The target was human group IIF secretory phospholipase A2.

Target sequence: SLLNLKAMVEAVTGRSAILSFVGYGCYCGLGGRGQPKDEVDWCCHAHDCCYQELFDQGCHPYVDHYDHTIENNTEIVCSDLNKTECDKQTCMCDKNMVLCLMNQTYREEYRGFLNVYCQGPTPNCSIYEPPPEEVTCSHQSPAPPAPP

Starting binder sequence: MTQKEKDEKSKMIIRNAVLLALNEISKMVREFPGNRTLRELRRRALALYEEVDRRIKEDPNVDIDDLFEKYLMAVFYFKQARQTYGRELARR

Backbone model:
Amino acid sequence: SLLNLKAMVEAVTGRSAILSFVGYGCYCGLGGRGQPKDEVDWCCHAHDCCYQELFDQGCHPYVDHYDHTIENNTEIVCSDLNKTECDKQTCMCDKNMVLCLMNQTYREEYRGFLNVYCQGPTPNCSIYEPPPEEVTCSHQSPAPPAPP
Amino acid sequence: MTQKEKDEKSKMIIRNAVLLALNEISKMVREFPGNRTLRELRRRALALYEEVDRRIKEDPNVDIDDLFEKYLMAVFYFKQARQTYGRELARR
């Protein structure tokens, strides 16, 4: 659930999820449109895509609780107690987002960014899919963002 | 900023985010007023906003995590509304 995500974000970044990330850029929080503003915003776009794929598969990532632990304030462990594929994949979406955030500059000018100023082409979620002839994994959830 | 100031700002961010979700769903309803699913999602989002607004006004010690739960439900309804709205656009 978003409560799981909130706990991960706060543990790893040391920032309040609500104060710092709800309404950051074009994709952190409710999500939206346009070109992501910075690397943090790209992390959020990738996470939106990861959740969208789960939602399309019939999972409920926004509201369904999964189990995780955070060791030494930085090591995120998706628990073996996650019994459904939905819970396992939701935990992985959230883990990947938080790992993405760990190395990024936070920019105060993008906190509370008004979505009317989100312009340019909206990146398609397909950019996170591996090329077709290289796919050997069990599913095609978005990977951690590495877009240009 | 003190913890009390952080808590007050967090409440306002949550309320404003739930209101934003409601407003976005409302735009979808106005474009497709006959769609029953969109109307129901707007009704649910409105109820969430009214509850968040009421609790912030009436209880200065309201648990931020309880309010955040209302926000996550609003995001969920918004995503369902976007999916329904996309289907309507495709049929037009």
């Amino acid at each position: 659930s978003l409560l799981n995500l909130k706990a991960m974000v706060e543990a790893v970044t040391g920032r309040s999820a609500i104060l710092s990330f709800v309404g950051y850029g074009c994709y952190c929080g409710l999500g939206g449109r346009g070109q992501p503003k910075d690397e943090v915003d790209w992390c959020c776009h990738a996470h939106d895509c990861c959740y969208q794929e789960l939602f399309d598969q019939g999972c409920h990532p926004y509201v369904d609780h999964y189990d995780h632990t955070i060791e030494n304030n930085t090591e995120i462990v998706c628990s073996d107690l996650n019994k459904t594929e939905c819970d396992k994949q939701t935990c992985m979406c959230d883990k990947n987002m938080v790992l993405c955030l760990m190395n990024q500059t936070y920019r105060e000018e993008y906190r509370g960014f008004l979505n009317v100023y989100c312009q340019g082409p909206t990146p398609n979620c397909s950019i996170y899919e591996p090329p077709p002839e290289e796919v050997t994994c069990s599913h095609q959830s978005p990977a951690p963002p590495a877009p240009p | 900023m003190t913890q009390k100031e952080k808590d007050e700002k967090s409440k306002m961010i949550i309320r404003n985010a739930v209101l934003l979700a409601l407003n976005e769903i409302s735009k979808m309803v106005r474009e497709f007023p006959g769609n029953r699913t969109l109307r129901e999602l707007r009704r649910r989002a409105l109820a969430l906003y009214e509850e968040v607004d009421r609790r912030i006004k009436e209880d200065p010690n309201v648990d931020i995590d309880d309010l955040f739960e209302k926000y996550l439900m609003a995001v969920f309804y918004f995503k369902q509304a976007r999916q329904t709205y996309g289907r309507e656009l495709a049929r037009r």

All structures and effects on binding described here were predicted by computation, not measured.

## Variant 1: K9T

K9T left predicted affinity about the same. In the binder's first helix, threonine kept Lys9's contact with target Leu19 and removed a positive charge near target Arg111, but binder Phe76 and Gln80 lost touch with target Phe55. The starting design was kept.

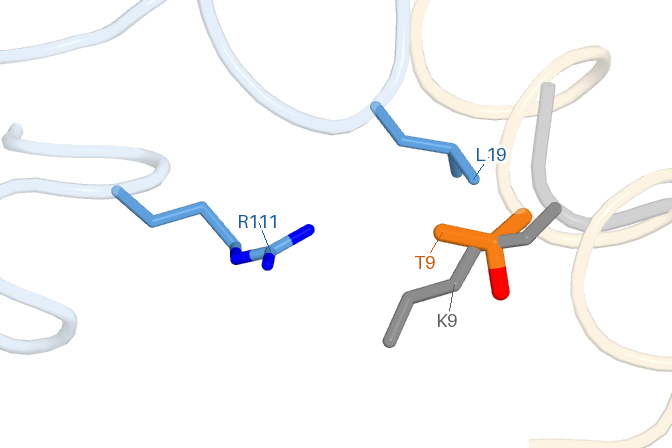
K9T, with the old side chain gray, the new one orange, and target Leu19 and Arg111 blue. Each close-up shows one of several predicted models, with close polar atoms joined by dashes; the description keeps to bonds found in a majority of the models.

## Variant 2: I14E

With I14E, computed binding went down sharply. Binder Ile14 had rested against target Ile18, and the variant could not be placed reliably. Burying a charge against that hydrophobic side chain was probably costly.

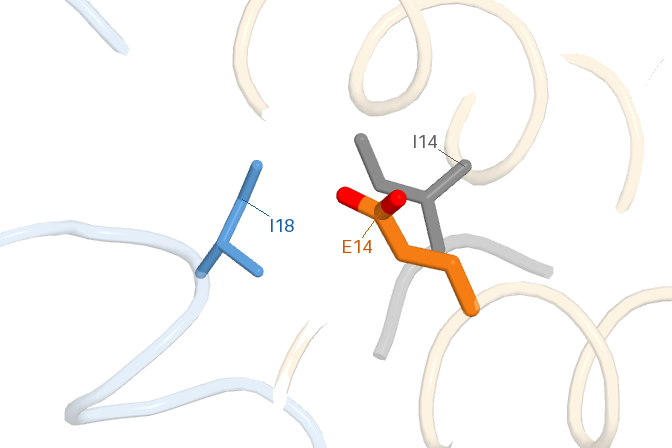
I14E beside target Ile18.

## Variant 3: I13L

Predicted affinity fell with I13L. Binder Ile13 had touched target Ile18, Leu19 and Val22. Leucine missed Val22, and the salt bridge from binder Asp65 to target Lys6 also disappeared. Since the two side chains are isomers, shape probably mattered here.

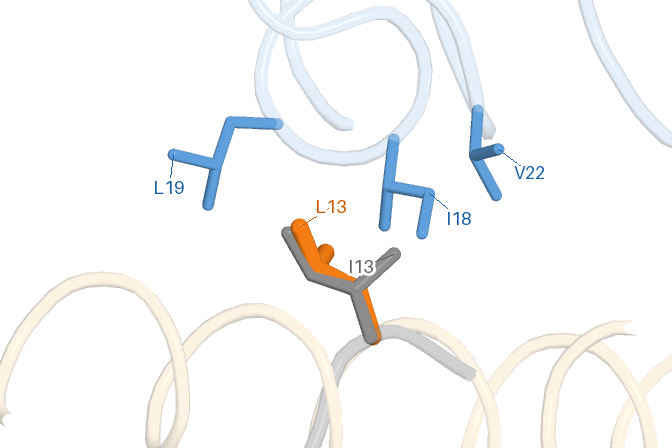
I13L with target Ile18, Leu19 and Val22.

## Variant 4: F68W

F68W ranked far worse. In the binder's third helix, Phe68 had nestled among target Leu2, Leu3, Lys6 and Ile18. Tryptophan gave no dependable complex, suggesting that its larger ring did not fit.

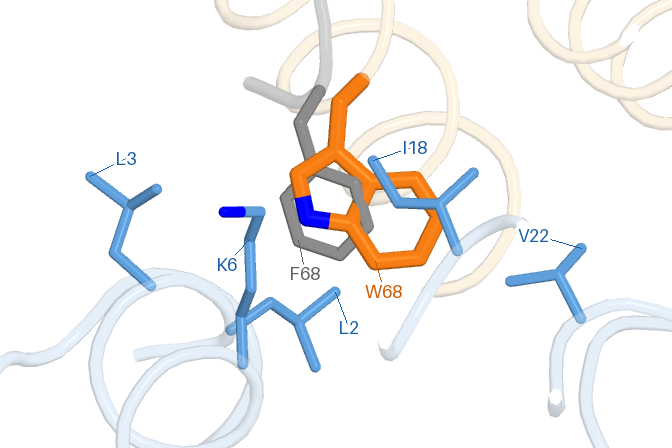
F68W among target Leu2, Leu3, Lys6, Ile18 and Val22.

## Variant 5: K9A+F78Y+K79M

The predicted effect of K9A+F78Y+K79M was neutral. Binder Ala9 only grazed target Leu19, Tyr78 kept phenylalanine's contact with target Leu30, and Met79 reached target Phe55 as well as Tyr62. Gains and losses may have cancelled, and none of the mutations was kept.

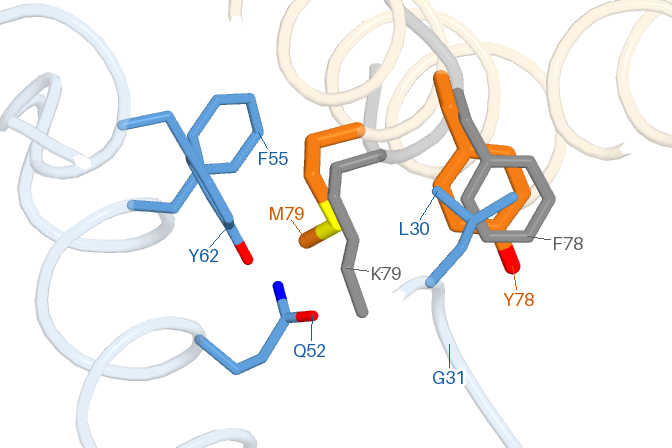
K79M and F78Y with target Leu30, Gln52, Phe55 and Tyr62.

## Variant 6: L20K

Computed binding held steady with L20K. Like the leucine before it, binder Lys20 lay against target Leu30, plausibly using the hydrocarbon stretch below its charged tip.

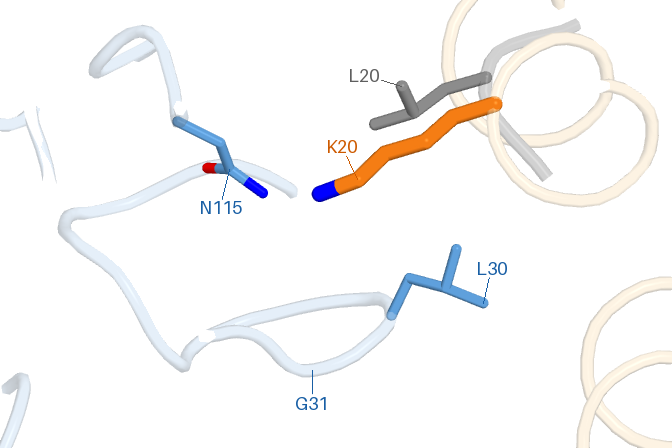
L20K near target Leu30, Gly31 and Asn115.

## Variant 7: K6L+S10M+L20I

K6L+S10M+L20I ranked about level with the starting design. Binder positions 6 and 20 stayed on target Leu19 and Leu30, respectively, while Met10 added target Leu19 to serine's contact with Ile18. Binder Glu24 also gained a salt bridge to target Arg33, without net benefit.

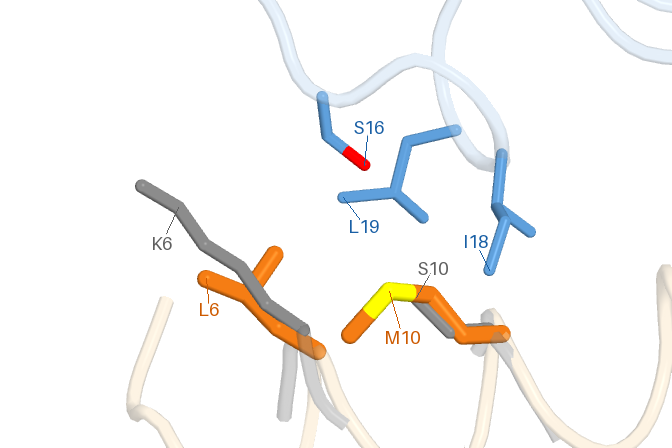
S10M and K6L with target Ser16, Ile18 and Leu19.

## Variant 8: I13W+E69W+L72M

Predicted affinity decreased steeply with I13W+E69W+L72M. The original residues had covered target Ile18, Leu19, Val22, Leu3 and Leu2, and no reliable binding mode remained. Crowding by the tryptophans was plausible, but no single mutation could be blamed.

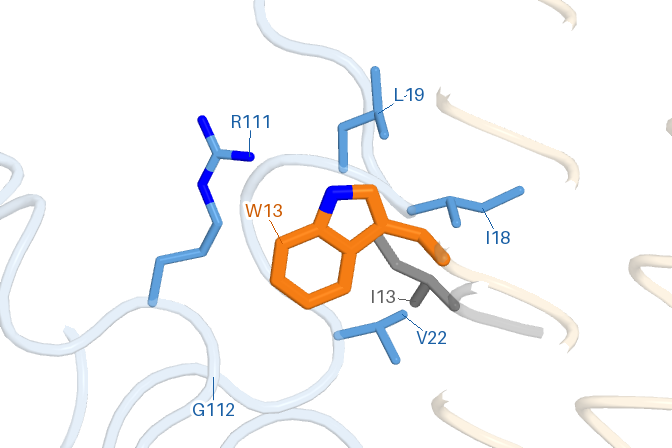
I13W with target Ile18, Leu19, Val22 and Arg111.

## Variant 9: S10M+F68Y+Y71I

S10M+F68Y+Y71I had a strongly negative predicted effect and left the binder's placement uncertain. Because S10M had been tolerated in variant 7, the likelier causes were a hydroxyl added to the closely surrounded binder Phe68 or the loss of binder Tyr71's ring from target Val22. The starting design remained the best design so far.

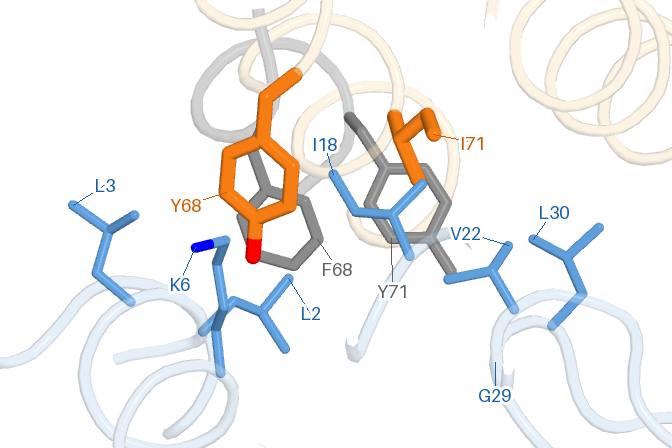
F68Y and Y71I with target Leu2, Leu3, Ile18, Val22 and Leu30.

## Variant 10: K79M

Predicted affinity rose with K79M. Binder Lys79 had touched target Tyr62, whereas methionine also reached Phe55, and binder Arg82 gained a hydrogen bond to target Gln52. A flexible, uncharged side chain probably suited those aromatic rings, a benefit that the accompanying mutations may have masked in variant 5. This became the best design so far.

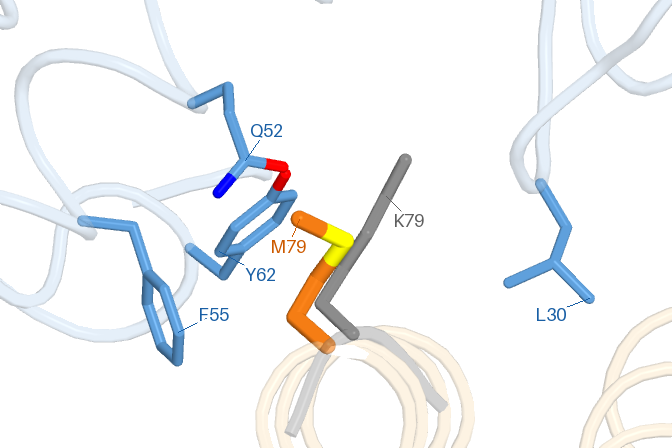
K79M with target Leu30, Gln52, Phe55 and Tyr62.

## Variant 11: E24L

Adding E24L made little difference to computed binding. Binder Glu24 had lacked a steady partner, and leucine settled against target Leu30. The extra contact did not translate into a gain, so the mutation was set aside.

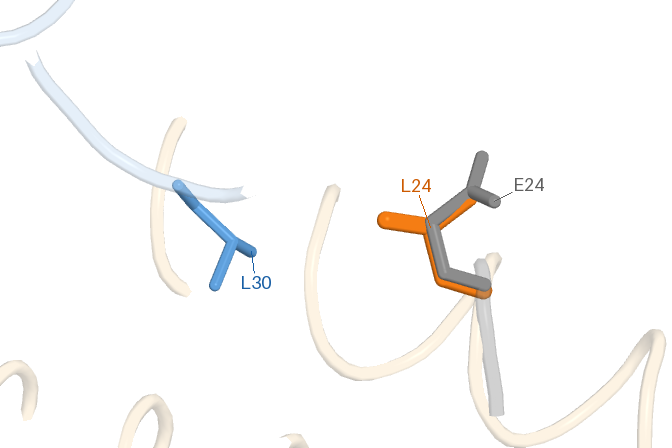
E24L beside target Leu30.

## Variant 12: S10M+I13M+Q83M

S10M+I13M+Q83M ranked far worse than the best design so far and yielded no trustworthy complex. Binder Ser10 had brushed target Ile18 and Leu19, Ile13 had packed against both and Val22, and Gln83 had met target Phe55. Variant 3 made the loss of Ile13 a reasonable suspect, though I13M was not tested alone.

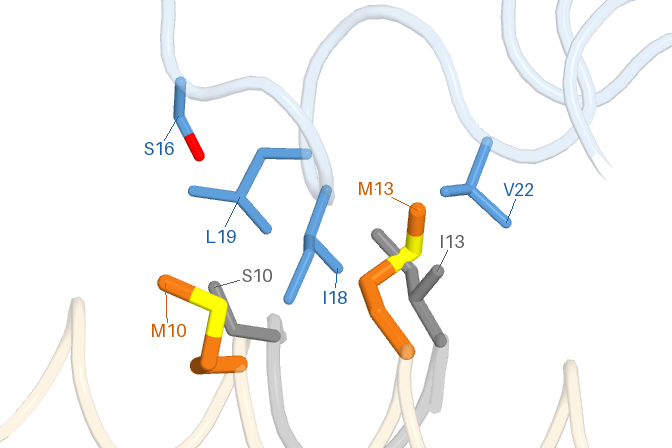
I13M and S10M with target Ser16, Ile18, Leu19 and Val22.

## Variant 13: F76H

With F76H, computed binding went up. Histidine kept phenylalanine's contacts with target His60 and Val63 but gave up Phe55, while binder Met73 gained contact with target Val63. A smaller, more polar ring may have fitted this target loop better. F76H was carried forward with K79M.

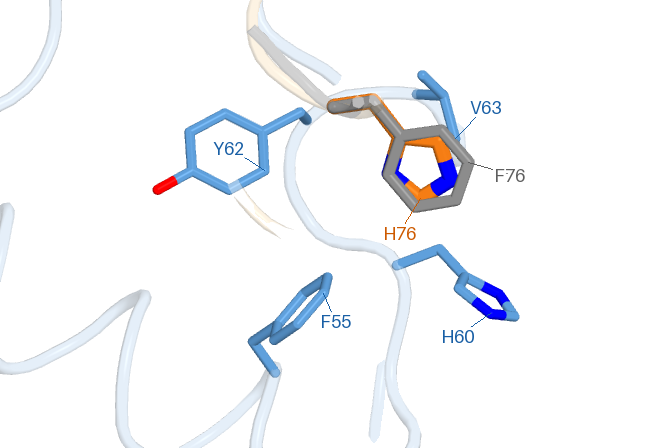
F76H with target Phe55, His60, Tyr62 and Val63.

## Variant 14: Q83R

Q83R had essentially no predicted effect and was not retained. Arginine lay against target Phe55 as glutamine had, suggesting that either flexible, polar side chain could serve.

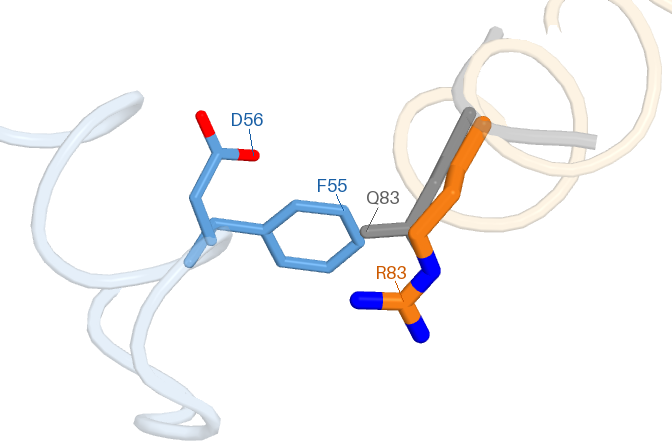
Q83R near target Phe55 and Asp56.

## Variant 15: S10R

Predicted affinity fell a long way with S10R. Binder Ser10 had made only glancing contact with target Ile18 and Leu19, yet arginine left no convincing bound arrangement. Given the tolerance of methionine in variant 7, charge beside this hydrophobic patch was a likelier problem than size alone.

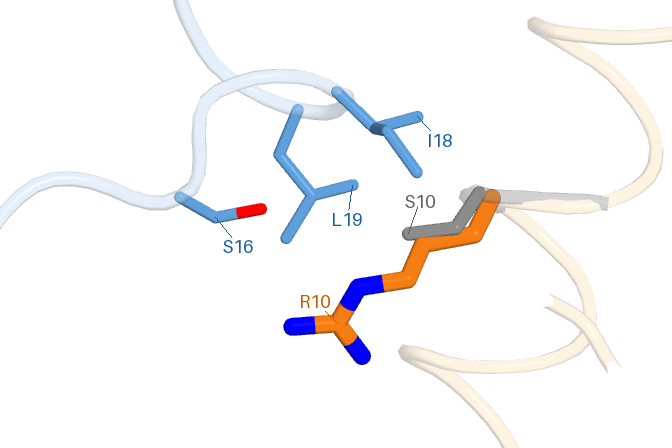
S10R with target Ser16, Ile18 and Leu19.

## Variant 16: Q83Y

The predicted effect of Q83Y was negative. Tyrosine still touched target Phe55, while elsewhere binder Met73 lost target Val63 and binder Leu72 gained target Tyr62. These shifts did not clearly explain the decline, and glutamine stayed.

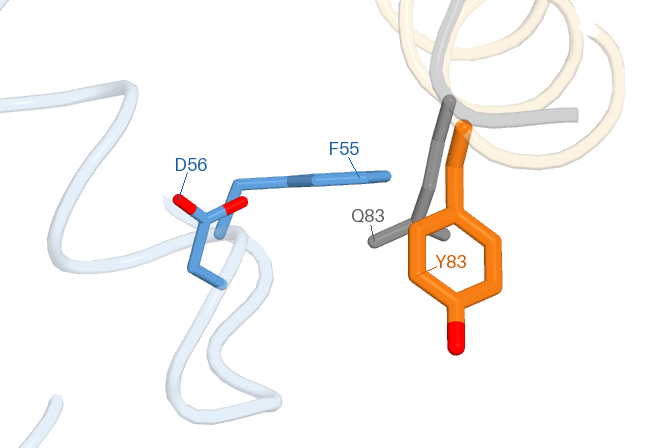
Q83Y near target Phe55 and Asp56.

## Variant 17: E24L+L72G+R82K

Predicted affinity increased with E24L+L72G+R82K. Binder Leu24 added contact with target Leu30, and Lys82 preserved the hydrogen bond to target Gln52. Binder Leu72 had pressed against target Leu2, Leu3 and Val63, whereas glycine hardly reached the surface.

Removing that bulk may have let the third helix settle differently: binder Tyr71 gained a hydrogen bond to the backbone of target Leu30, Asp65 reached target Leu3, and Met79 reached target Gln52. The credit belonged to the combination, which became the best design so far.

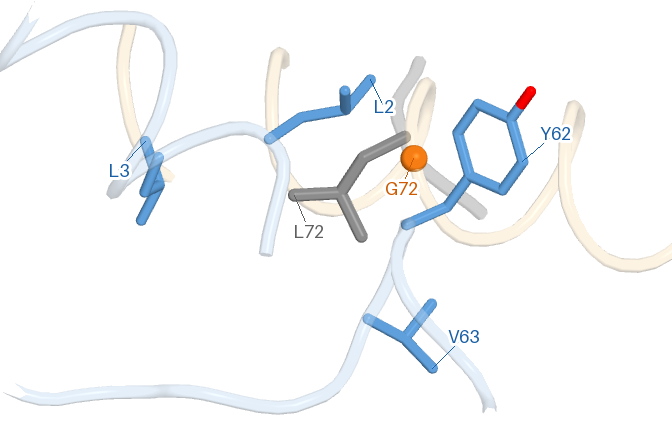
L72G with target Leu2, Leu3, Tyr62 and Val63.

## Variant 18: K6E+Q80R+Q83R

K6E+Q80R+Q83R left computed binding roughly unchanged and was not adopted. Binder position 6 still touched target Leu19, and positions 80 and 83 still touched target Phe55, suggesting that these contacts depended little on charge.

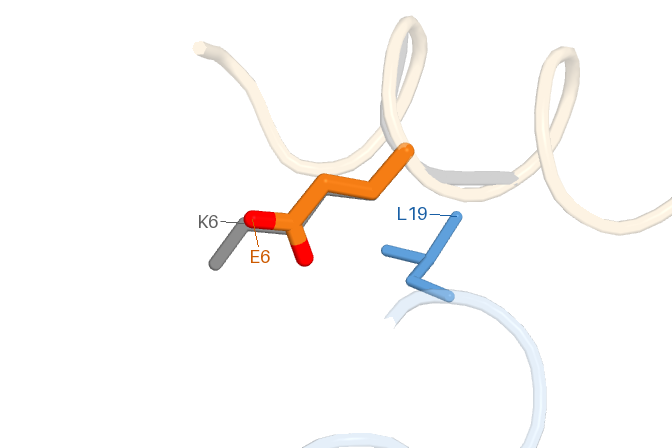
K6E beside target Leu19.

## Variant 19: G72V

G72V ranked worse, so glycine stayed. Valine restored packing against target Leu2 and Val63, but binder Ser10, Asp65 and Tyr71 lost their respective contacts with target Ile18, Leu3 and Leu2. This supported the inference that bulk here held other parts of the binder away.

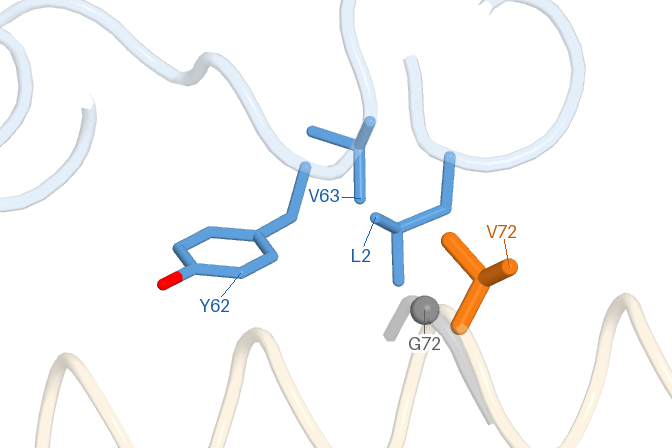
G72V with target Leu2, Tyr62 and Val63.

## The final design and the target's preferences

The best design overall was variant 17, which carried E24L+L72G+F76H+K79M+R82K. It ranked far better than the start, and its interface was predicted with confidence.

Final binder sequence: MTQKEKDEKSKMIIRNAVLLALNLISKMVREFPGNRTLRELRRRALALYEEVDRRIKEDPNVDIDDLFEKYGMAVHYFMQAKQTYGRELARR

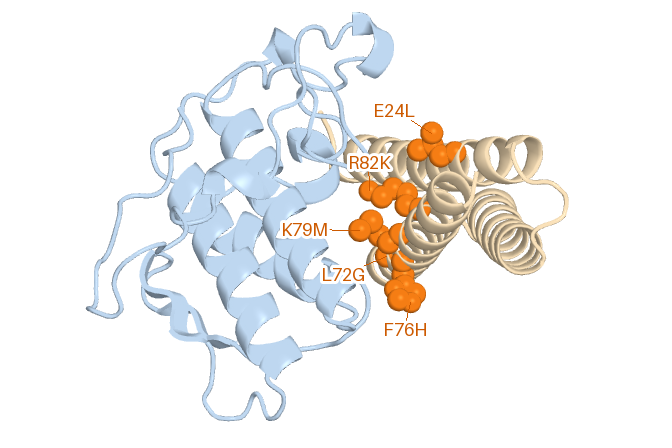
The final complex, with the target pale blue, the binder pale orange, and side chains that differ from the start as orange spheres.

The predictions favored a closely fitted hydrophobic core: binder Ile13 and Ile14 on the target patch formed by Ile18, Leu19 and Val22, and binder Phe68 spanning from that patch to target Leu2, Leu3 and Lys6. Along the third helix, they favored glycine at position 72, histidine at 76 against target His60 and Val63, and methionine at 79 against target Phe55 and Tyr62. Polar links from binder Asp65, Tyr71 and Lys82 accompanied this packing, although their individual worth was not isolated.

Binder positions 6, 9, 20, 24, 78 and 80 accepted the alternatives tried, and position 83 accepted arginine. The predictions argued against charge beside target Ile18 (binder Arg10 or Glu14), reshaping binder Ile13, enlarging Phe68, and placing valine at 72 or tyrosine at 83. Overall, they favored side chains that fitted the target's hydrophobic surface while leaving room for their neighbors to reach it.